Substitutions in a nanobody against a DUF1795 protein

The target is a DUF1795 domain-containing protein from Pseudonocardiaceae.

Target sequence: MATTIPVPIEFSLPTGWQAAPPDEVGSPNVAFVALKPPAVNGFTSNITISGEVRPDVPLTDIADEALAKLQAEVAQMKVGKRSEHGTPENPGLTQAVRMLIVANGRQMDVAQLQVFLGMQDVRNPQQQAVLHLVLTADSDEFERVVSDFQQFIETVRPDTGAQNNNGGYR

Starting nanobody, numbered sequentially along the chain: EVQLVESGGGLVQPGGSLRLSCAASGYPVSRLITGWYRQAPGKGREFVAAILTSGKTFYADSVKGRFTISRDNSKNTVYLQMNSLRAEDTAVYYCAAAPATPNSDRYWGQGTQVTVSS

In silico complex, binder last:
């Protein structure tokens, strides 16, 4: 079962990253997952993409909601740097989180970089879609893969004007 | 240091109501993102509802329309009004809060038991 993103997008995966079916890797509520093997300390680095329509909601509220929901899933959580960027029409927000999670009875120390991108429909400016693009990696691996994620983020763009979208969904 | 104390749990029949309170100390609740979470026996912890510093609220799908989170800044307290309770709402309910700023810790209360039973 695939979750859809409310605006068609294009992107390219960095070298070493492989798409995986969200249902089969335990992430059924996201539209897209990419993995970077091999696992480090039992955790495989991953990139996820999801999206929602959120009219008149600032990205800071959306980021705060994400933290509140994540807190249910983790034993401990620390919020790191948060940076706002972009324009009022296409805002961006990035935040870092470090957490202890429990999987298969084992505690794992992981870090996330969460990117929220607002996309305004030019034909209906009161409609705002928000993409959630998330890197999750073991804390020992995180610094090695963060540049991959940043390259990935730079490739993400709306698919405007064309019906042929070869890079957005699978 | 932020301290959170939950209260208001108890035994209630299906269809009944309870109001939980989360009293905060050591930090103004108006500057906290505060949420309610629950954990049933043998299950993982589940998000229930949250109120942001802006005052905006959001809810898990399973409780929308039945539960209402609110905040009273003068009492430094967050509430969860739970209506139309069902057996599956039986759990220990926890409040948790954090300042909305970077480099902040998250704080948990000790929990309050809610039991929905005939």
């Amino acid at each position: 079962m695939a979750t859809t993103i409310p605006v068609p997008i294009e992107f390219s995966l960095p070298t070493g990253w492989q798409a995986a079916p969200p249902d089969e890797v335990g992430s059924p509520n996201v539209a897209f997952v990419a993995l970077k093997p091999p696992a480090v300390n039992g955790f495989t680095s991953n990139i996820t993409i999801s999206g929602e329509v959120r009219p008149d909601v600032p990205l800071t509220d959306i980021a705060d909601e994400a933290l509140a929901k994540l807190q249910a899933e983790v034993a401990q959580m620390k919020v790191g740097k948060r940076s706002e960027h972009g324009t009022p029409e296409n805002p961006g927000l990035t935040q870092a989180v470090r957490m202890l999670i429990v999987a298969n009875g084992r505690q794992m120390d992981v870090a996330q970089l969460q990117v929220f991108l607002g996309m305004q429909d030019v034909r209906n400016p009161q409609q705002q879609a928000v993409l959630h693009l998330v890197l999750t990696a073991d804390s020992d691996e995180f610094e090695r893969v963060v540049s991959d994620f940043q390259q990935f983020i730079e490739t993400v763009r709306p698919d405007t004007g064309a019906q042929n979208n070869n890079g957005g969904y699978r | 240091e932020v301290q959170l104390v939950e209260s208001g749990g108890g035994l209630v029949q299906p269809g009944g109501s309870l109001r939980l309170s989360c009293a905060a100390s050591g930090y103004p609740v108006s500057r906290l993102i505060t949420g309610w979470y629950r954990q049933a026996p043998g299950k993982g912890r589940e998000f229930v509802a949250a109120i942001l510093t802006s005052g905006k609220t959001f809810y898990a799908d399973s409780v929308k329309g039945r539960f209402t989170i609110s905040r009273d800044n003068s009492k430094n307290t967050v509430y969860l009004q739970m209506n139309s309770l069902r057996a599956e709402d039986t759990a220990v309910y926890y409040c948790a809060a954090a300042p909305a700023t970077p480099n902040s810790d998250r704080y948990w209360g000790q929990g309050t038991q809610v039991t929905v039973s005939s």

All structures and outcomes here come from computation, and no affinity has been measured.

The first mutant is F58V. In the nanobody's CDR2, Phe58 lies against Glu65, Ala68 and Lys69 of a target helix. The mutant is predicted to bind far better and becomes the best design so far. Val58 touches only Glu65, and the salt bridge from the binder's Lys56 to the target's Asp61 is lost in this model. Losing contacts does not explain the gain, though a smaller side chain may let the nanobody settle more comfortably on the helix.

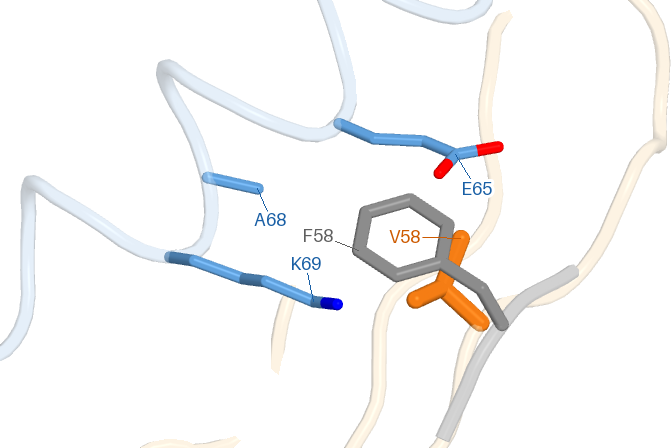
F58V beside target Glu65, Ala68 and Lys69, with the old side chain in gray, the new one in orange and target residues in blue. Throughout, dashed lines are the polar contacts of just the one model drawn; the description keeps to bonds found in a majority of the models.

Next comes R106K in CDR3, where Arg106 hydrogen-bonds to the target's Gln71 and rests against both Gln71 and Met77. The substitution is computed to be strongly unfavorable. Lysine still touches Gln71 but loses the hydrogen bond and the Met77 contact, so positive charge alone is evidently not enough here.

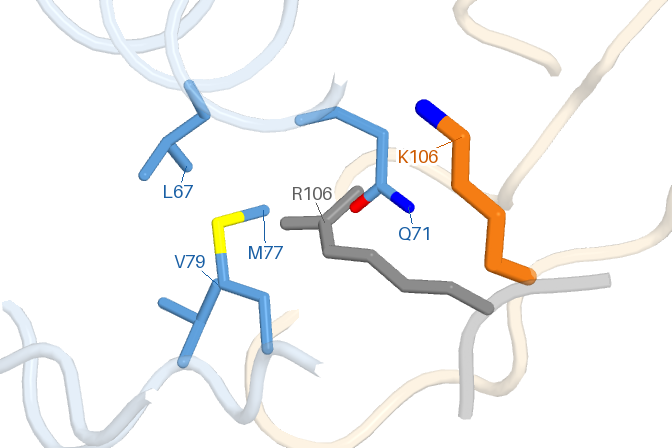
R106K with target Leu67, Gln71, Met77 and Val79.

R106N replaces the same arginine with a short, neutral amide. This mutant is predicted to bind better and is carried forward. Asn106 keeps the arginine's contacts and adds hydrogen bonds to the backbone of the target's Met77, including one from its own backbone. Elsewhere, the binder's Thr53 gains a hydrogen bond to target Asp64, and its Ser104 gains a backbone bond to target Val79. The shorter residue probably lets CDR3 lie close enough to pair with the target's strand.

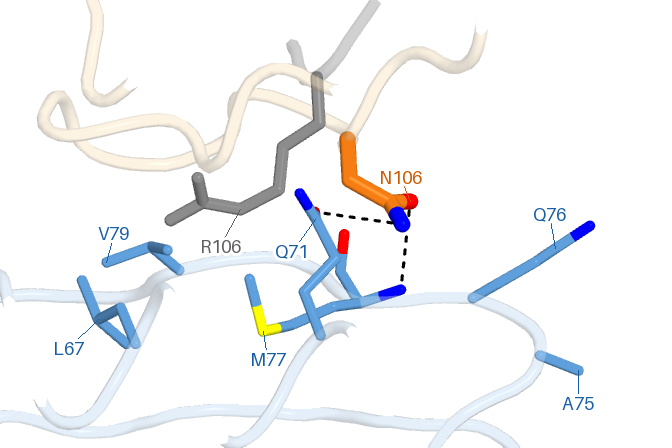
R106N with target residues including Gln71, Met77 and Val79.

A100P changes a CDR3 alanine that has no steady contact with the target. The predicted binding is about the same, so alanine stays. Proline only grazes the target's Asp64, Val79 and Arg82, and its rigid ring appears to be tolerated without adding anything.

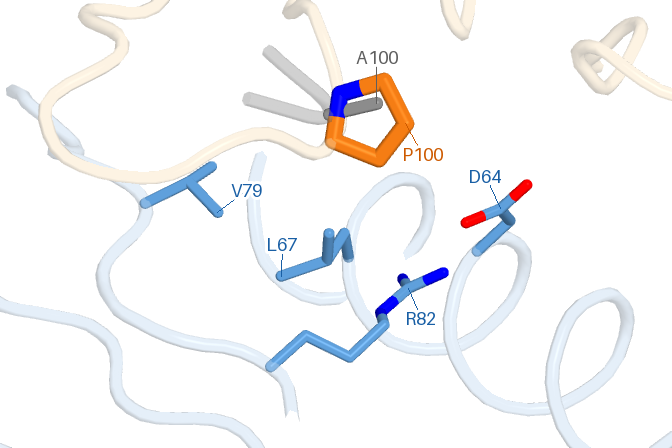
A100P with target Asp64, Leu67, Val79 and Arg82.

T101V alters the next residue, a threonine that just brushes the target's Val79. It is computed to be neutral and is not kept. Valine makes the same faint contact, so exchanging a hydroxyl for a methyl probably buries little.

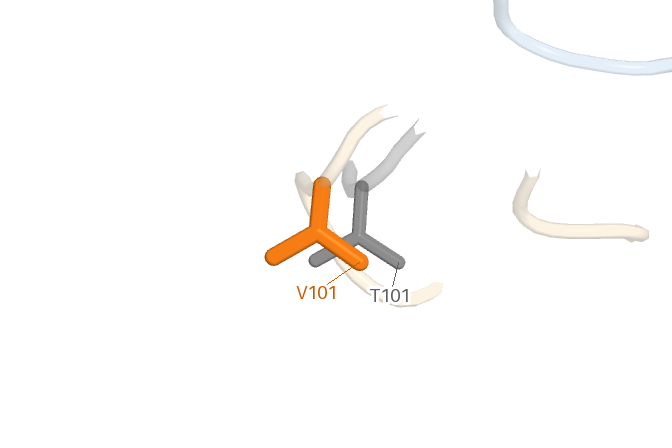
T101V, with no target residue near enough to be drawn.

In S104F, an aromatic ring replaces the CDR3 serine whose backbone bonds to the target's Val79. The mutant is level by the score and is set aside. Phe104 loses that bond and only skims target Met77, Lys78 and Val79, while the binder's Pro102 comes to rest on target Gly80. The loss and gain may cancel.

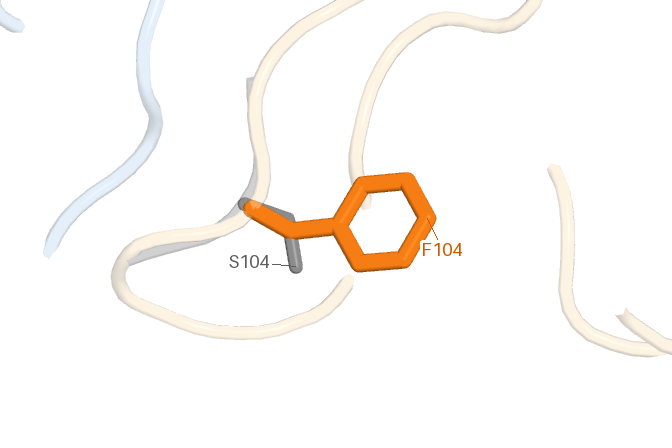
S104F, with no target residue within drawing range.

A98V+P99A+T101V alters a stretch of CDR3 at the fringe of the interface. Ala98 lightly touches the target's Gln71 and Met77, while Pro99 and Thr101 brush its Val79. The combination is superior by the score and becomes the best design so far, joining F58V and R106N. The new contacts remain faint: all three residues graze Val79, with Val98 also near Gln71 and Val101 near Gly80. These do not account for the gain, which may come from the shape of the loop. T101V was neutral alone, but the credit cannot be assigned to any one substitution.

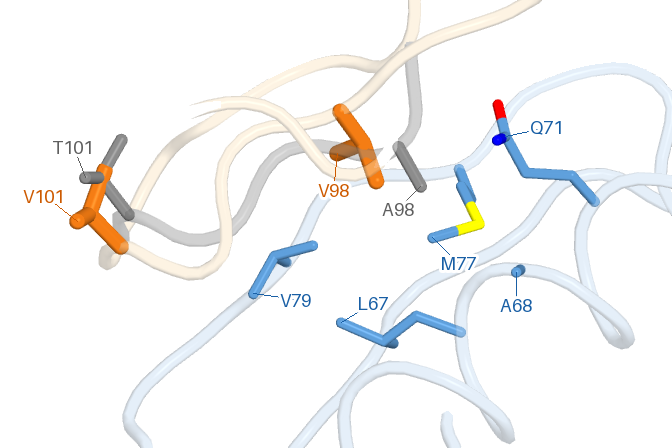
A98V and T101V with target residues including Gln71, Met77 and Val79.

A97Y+V98T+S104A also lies within CDR3. Ala97 grazes the target's Gln71, Val98 grazes Gln71 and Val79, and Ser104 makes its backbone bond to Val79. This mutant is predicted to bind worse and is dropped. Tyr97 still hardly reaches Gln71, Thr98 leans on Met77, and Ala104 keeps the backbone bond, while the binder's Asn103 gains a hydrogen bond to target Lys78. The contacts do not explain the decline. A bulky tyrosine or a polar threonine might disturb the base of the loop, but neither is tested alone.

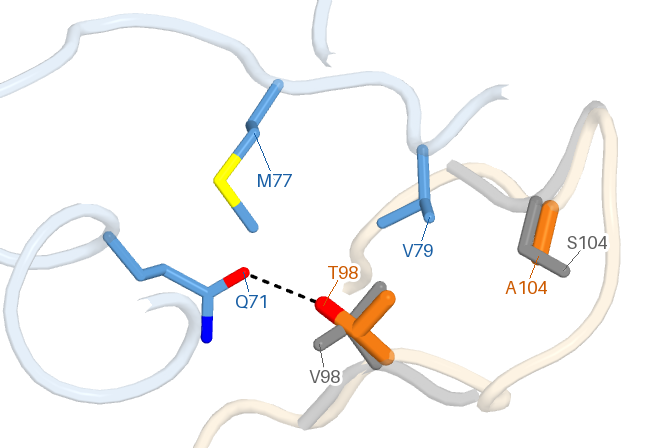
V98T and S104A with target Gln71, Met77 and Val79.

L52E+T53K+K56N rearranges the charges of CDR2. Leu52 lies against the target's Asp61 and Asp64, Thr53 hydrogen-bonds to Asp64, and Lys56 is again salt-bridged to Asp61 in the best design so far. Together, the substitutions are computed to be highly unfavorable. Glu52 sits near the acidic Asp61 and Glu65, Lys53 loses the threonine's bond and approaches the target's Arg82, and Asn56 reduces the salt bridge to a hydrogen bond. Repulsion between like charges is a likely cause, although the share of each substitution is unknown.

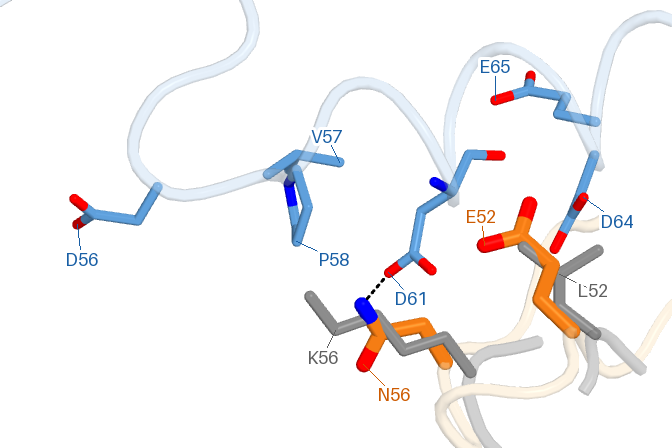
L52E and K56N with target residues including Asp61, Asp64 and Glu65.

I33R+T53M+N106E spans all three CDRs. Ile33, in CDR1, rests against the target's Asp64 and Leu67, Thr53 bonds to Asp64, and Asn106 bonds to Gln71 and Met77. The mutant is far inferior by the score. The prediction cannot place it on the target with confidence, so its contacts are unknown. Each substitution replaces a residue with a clear role at the interface, and any or all could be responsible.

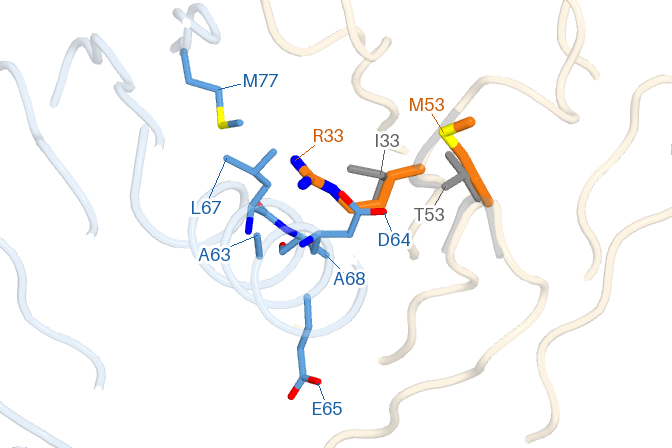
I33R and T53M, laid onto the earlier design's pose, with target residues including Asp64, Leu67 and Ala68.

D105E lengthens the CDR3 aspartate that forms a salt bridge with the target's Lys78. Predicted binding is essentially unchanged, and aspartate is retained. Glu105 lies along Lys78 without the salt bridge, and the binder's Asn103 now touches that lysine too. Either these contacts compensate or the bridge contributes little.

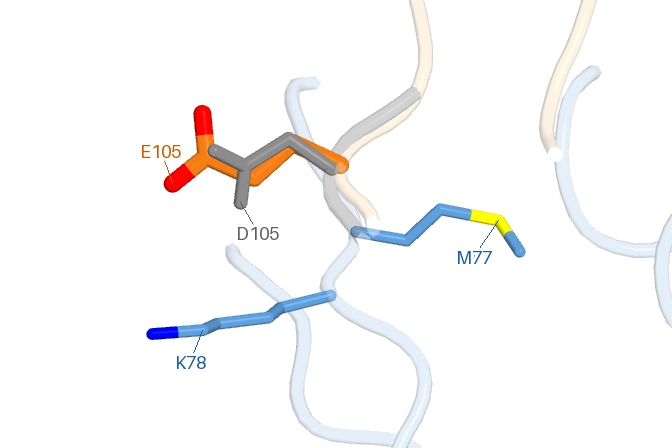
D105E with target Met77 and Lys78.

L52R puts a positive charge in place of the CDR2 leucine that contacts the target's Asp61 and Asp64. The mutant is predicted to bind worse. Arg52 keeps those contacts, bonds to the backbone of Asp61 and forms a salt bridge with Glu65, but it also comes close to the target's Arg54. That repulsion, along with the cost of stripping water from a charged group, may outweigh the new bonds. An acidic patch does not always reward a basic side chain.

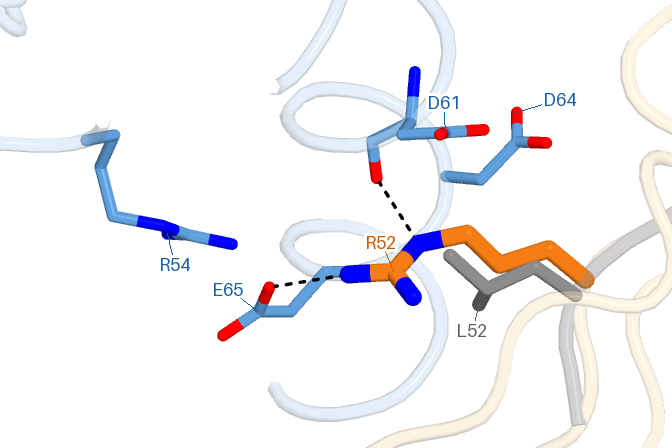
L52R with target Arg54, Asp61, Asp64 and Glu65.

D105G removes the side chain of Asp105, the binder's salt-bridge partner for target Lys78. The substitution is computed to be neutral and is not adopted. Glycine has only passing contact with Met77 and Lys78. Taken with D105E, this suggests that the bridge is dispensable, as ion pairs exposed to water often are.

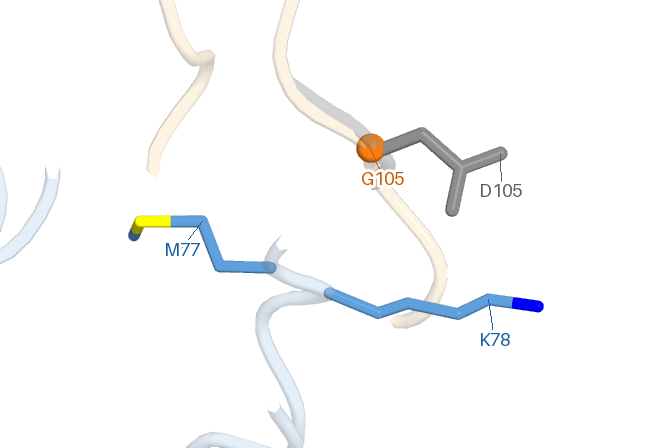
D105G with target Met77 and Lys78.

Y107T shrinks a tyrosine at the end of CDR3 that scarcely reaches the target's Gln71. The two designs are comparable by the score, so tyrosine remains. Threonine is just as peripheral, and the binder's Asp105 settles against target Lys78. The ring seems to contribute little to the interface.

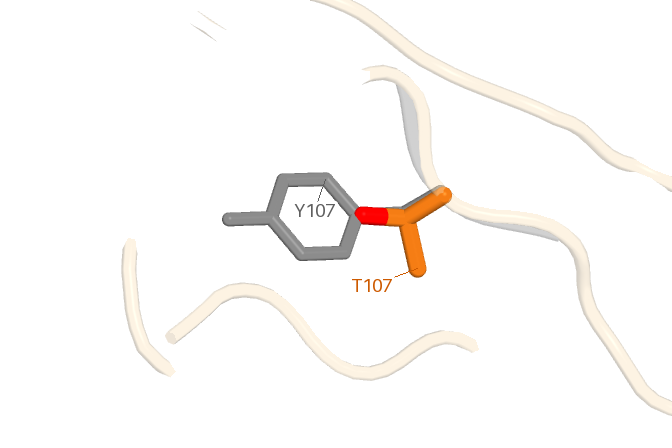
Y107T, with no target residue close enough to appear.

V101H replaces the CDR3 valine that brushes the target's Val79 and Gly80. The mutant is predicted to bind about as well, and valine stays. Histidine makes the same light contacts. This position accepts both polar and nonpolar residues, probably because it is largely exposed.

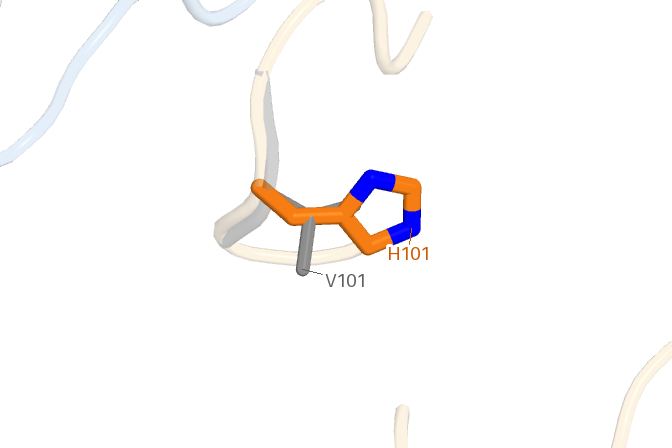
V101H, with no target residue nearby to draw.

I33K introduces a lysine into CDR1, where Ile33 lies against the target's Asp64 and Leu67. It is computed to be severely unfavorable, and no reliable binding pose emerges. Although Asp64 might seem a good partner for lysine, the site probably needs a compact nonpolar side chain against Leu67. This fits the earlier mutant containing I33R, where a positive charge at this position could have been enough to cause the loss.

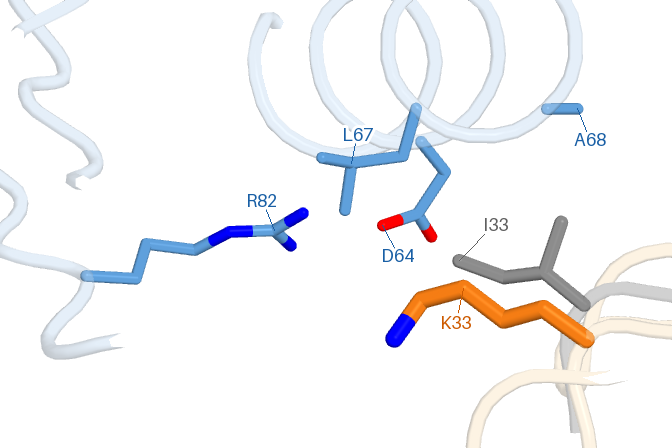
I33K with target Asp64, Leu67, Ala68 and Arg82.

N103S shortens a CDR3 asparagine whose backbone hydrogen-bonds to that of the target's Val79. There is no clear change by the score, and asparagine is kept. Serine preserves the bond, as is reasonable for an interaction made by the main chain.

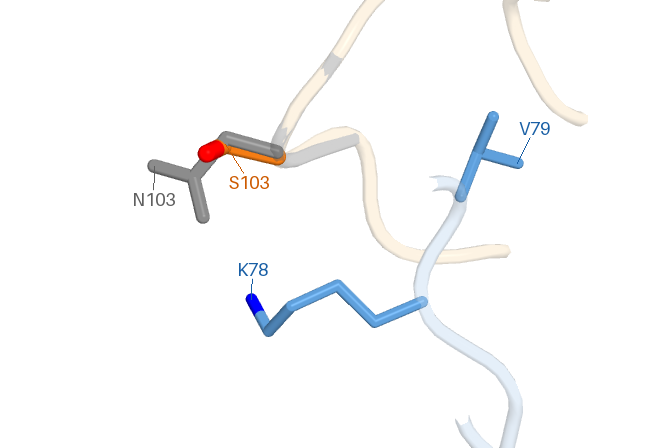
N103S with target Lys78 and Val79.

L52I swaps the CDR2 leucine beside the target's Asp61 and Asp64 for its isomer. The substitution is computed to be neutral, so leucine stays. Isoleucine keeps both contacts and also reaches Glu65, while the binder's Thr53 adds a backbone hydrogen bond to Asp64. Set against L52R and the mutant containing L52E, this suggests that a medium-sized aliphatic residue suits the site better than a charged one.

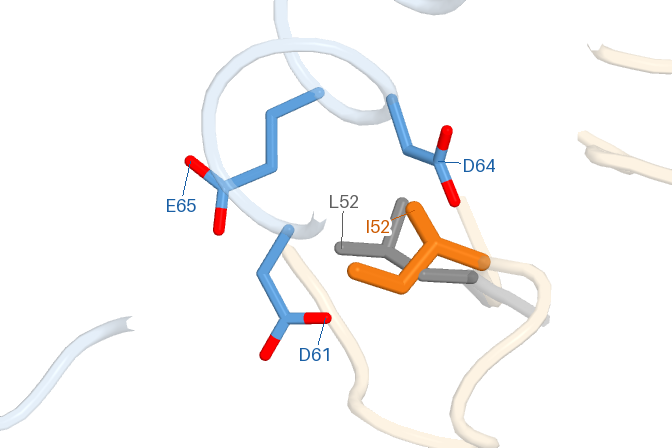
L52I with target Asp61, Asp64 and Glu65.

The best design overall carries F58V+A98V+P99A+T101V+R106N. It is predicted to bind far better than the starting nanobody, and its interface is modelled with confidence.

Final sequence: EVQLVESGGGLVQPGGSLRLSCAASGYPVSRLITGWYRQAPGKGREFVAAILTSGKTVYADSVKGRFTISRDNSKNTVYLQMNSLRAEDTAVYYCAAVAAVPNSDNYWGQGTQVTVSS

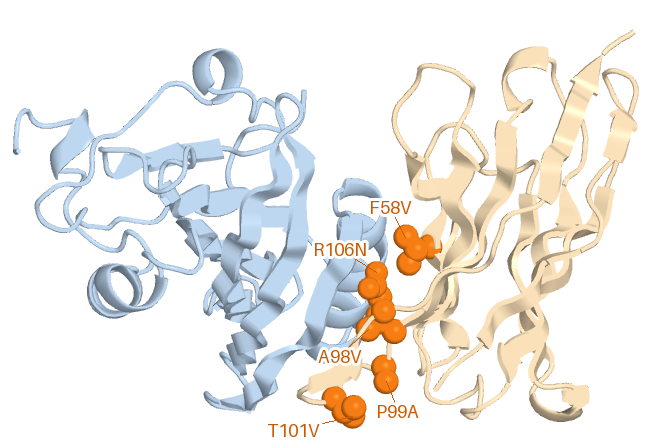
The final complex, with the target in pale blue, the nanobody in pale orange and the side chains that differ from the start as orange spheres.

The predictions favor a binder that covers the target's helix from Asp61 to Ala72 and pairs with the neighboring strand around Met77 and Val79. Against the helix, they favor nonpolar side chains of moderate size on the binder: isoleucine at 33, leucine or isoleucine at 52, and valine over phenylalanine at 58. The binder's Thr53, Ser54 and Lys56 supply polar partners for target Asp61 and Asp64. Its framework residues Tyr37, Phe47 and Trp108 cover the helix from Ala68 to Ala72, although they were never varied.

Along the strand, the predictions favor asparagine at binder position 106, bonding to target Gln71 and Met77, with the backbone of binder residues 103 and 104 meeting Val79. Val98, Ala99 and Val101 are favored as a set, while positions 100, 101, 103, 104, 105 and 107 tolerate the single substitutions tried. The changes to avoid are a positive charge at 33, a charged residue at 52, lysine at 106, and probably any charge placed beside a like charge on the target, whose acidic patch is flanked by Arg54 and Arg82.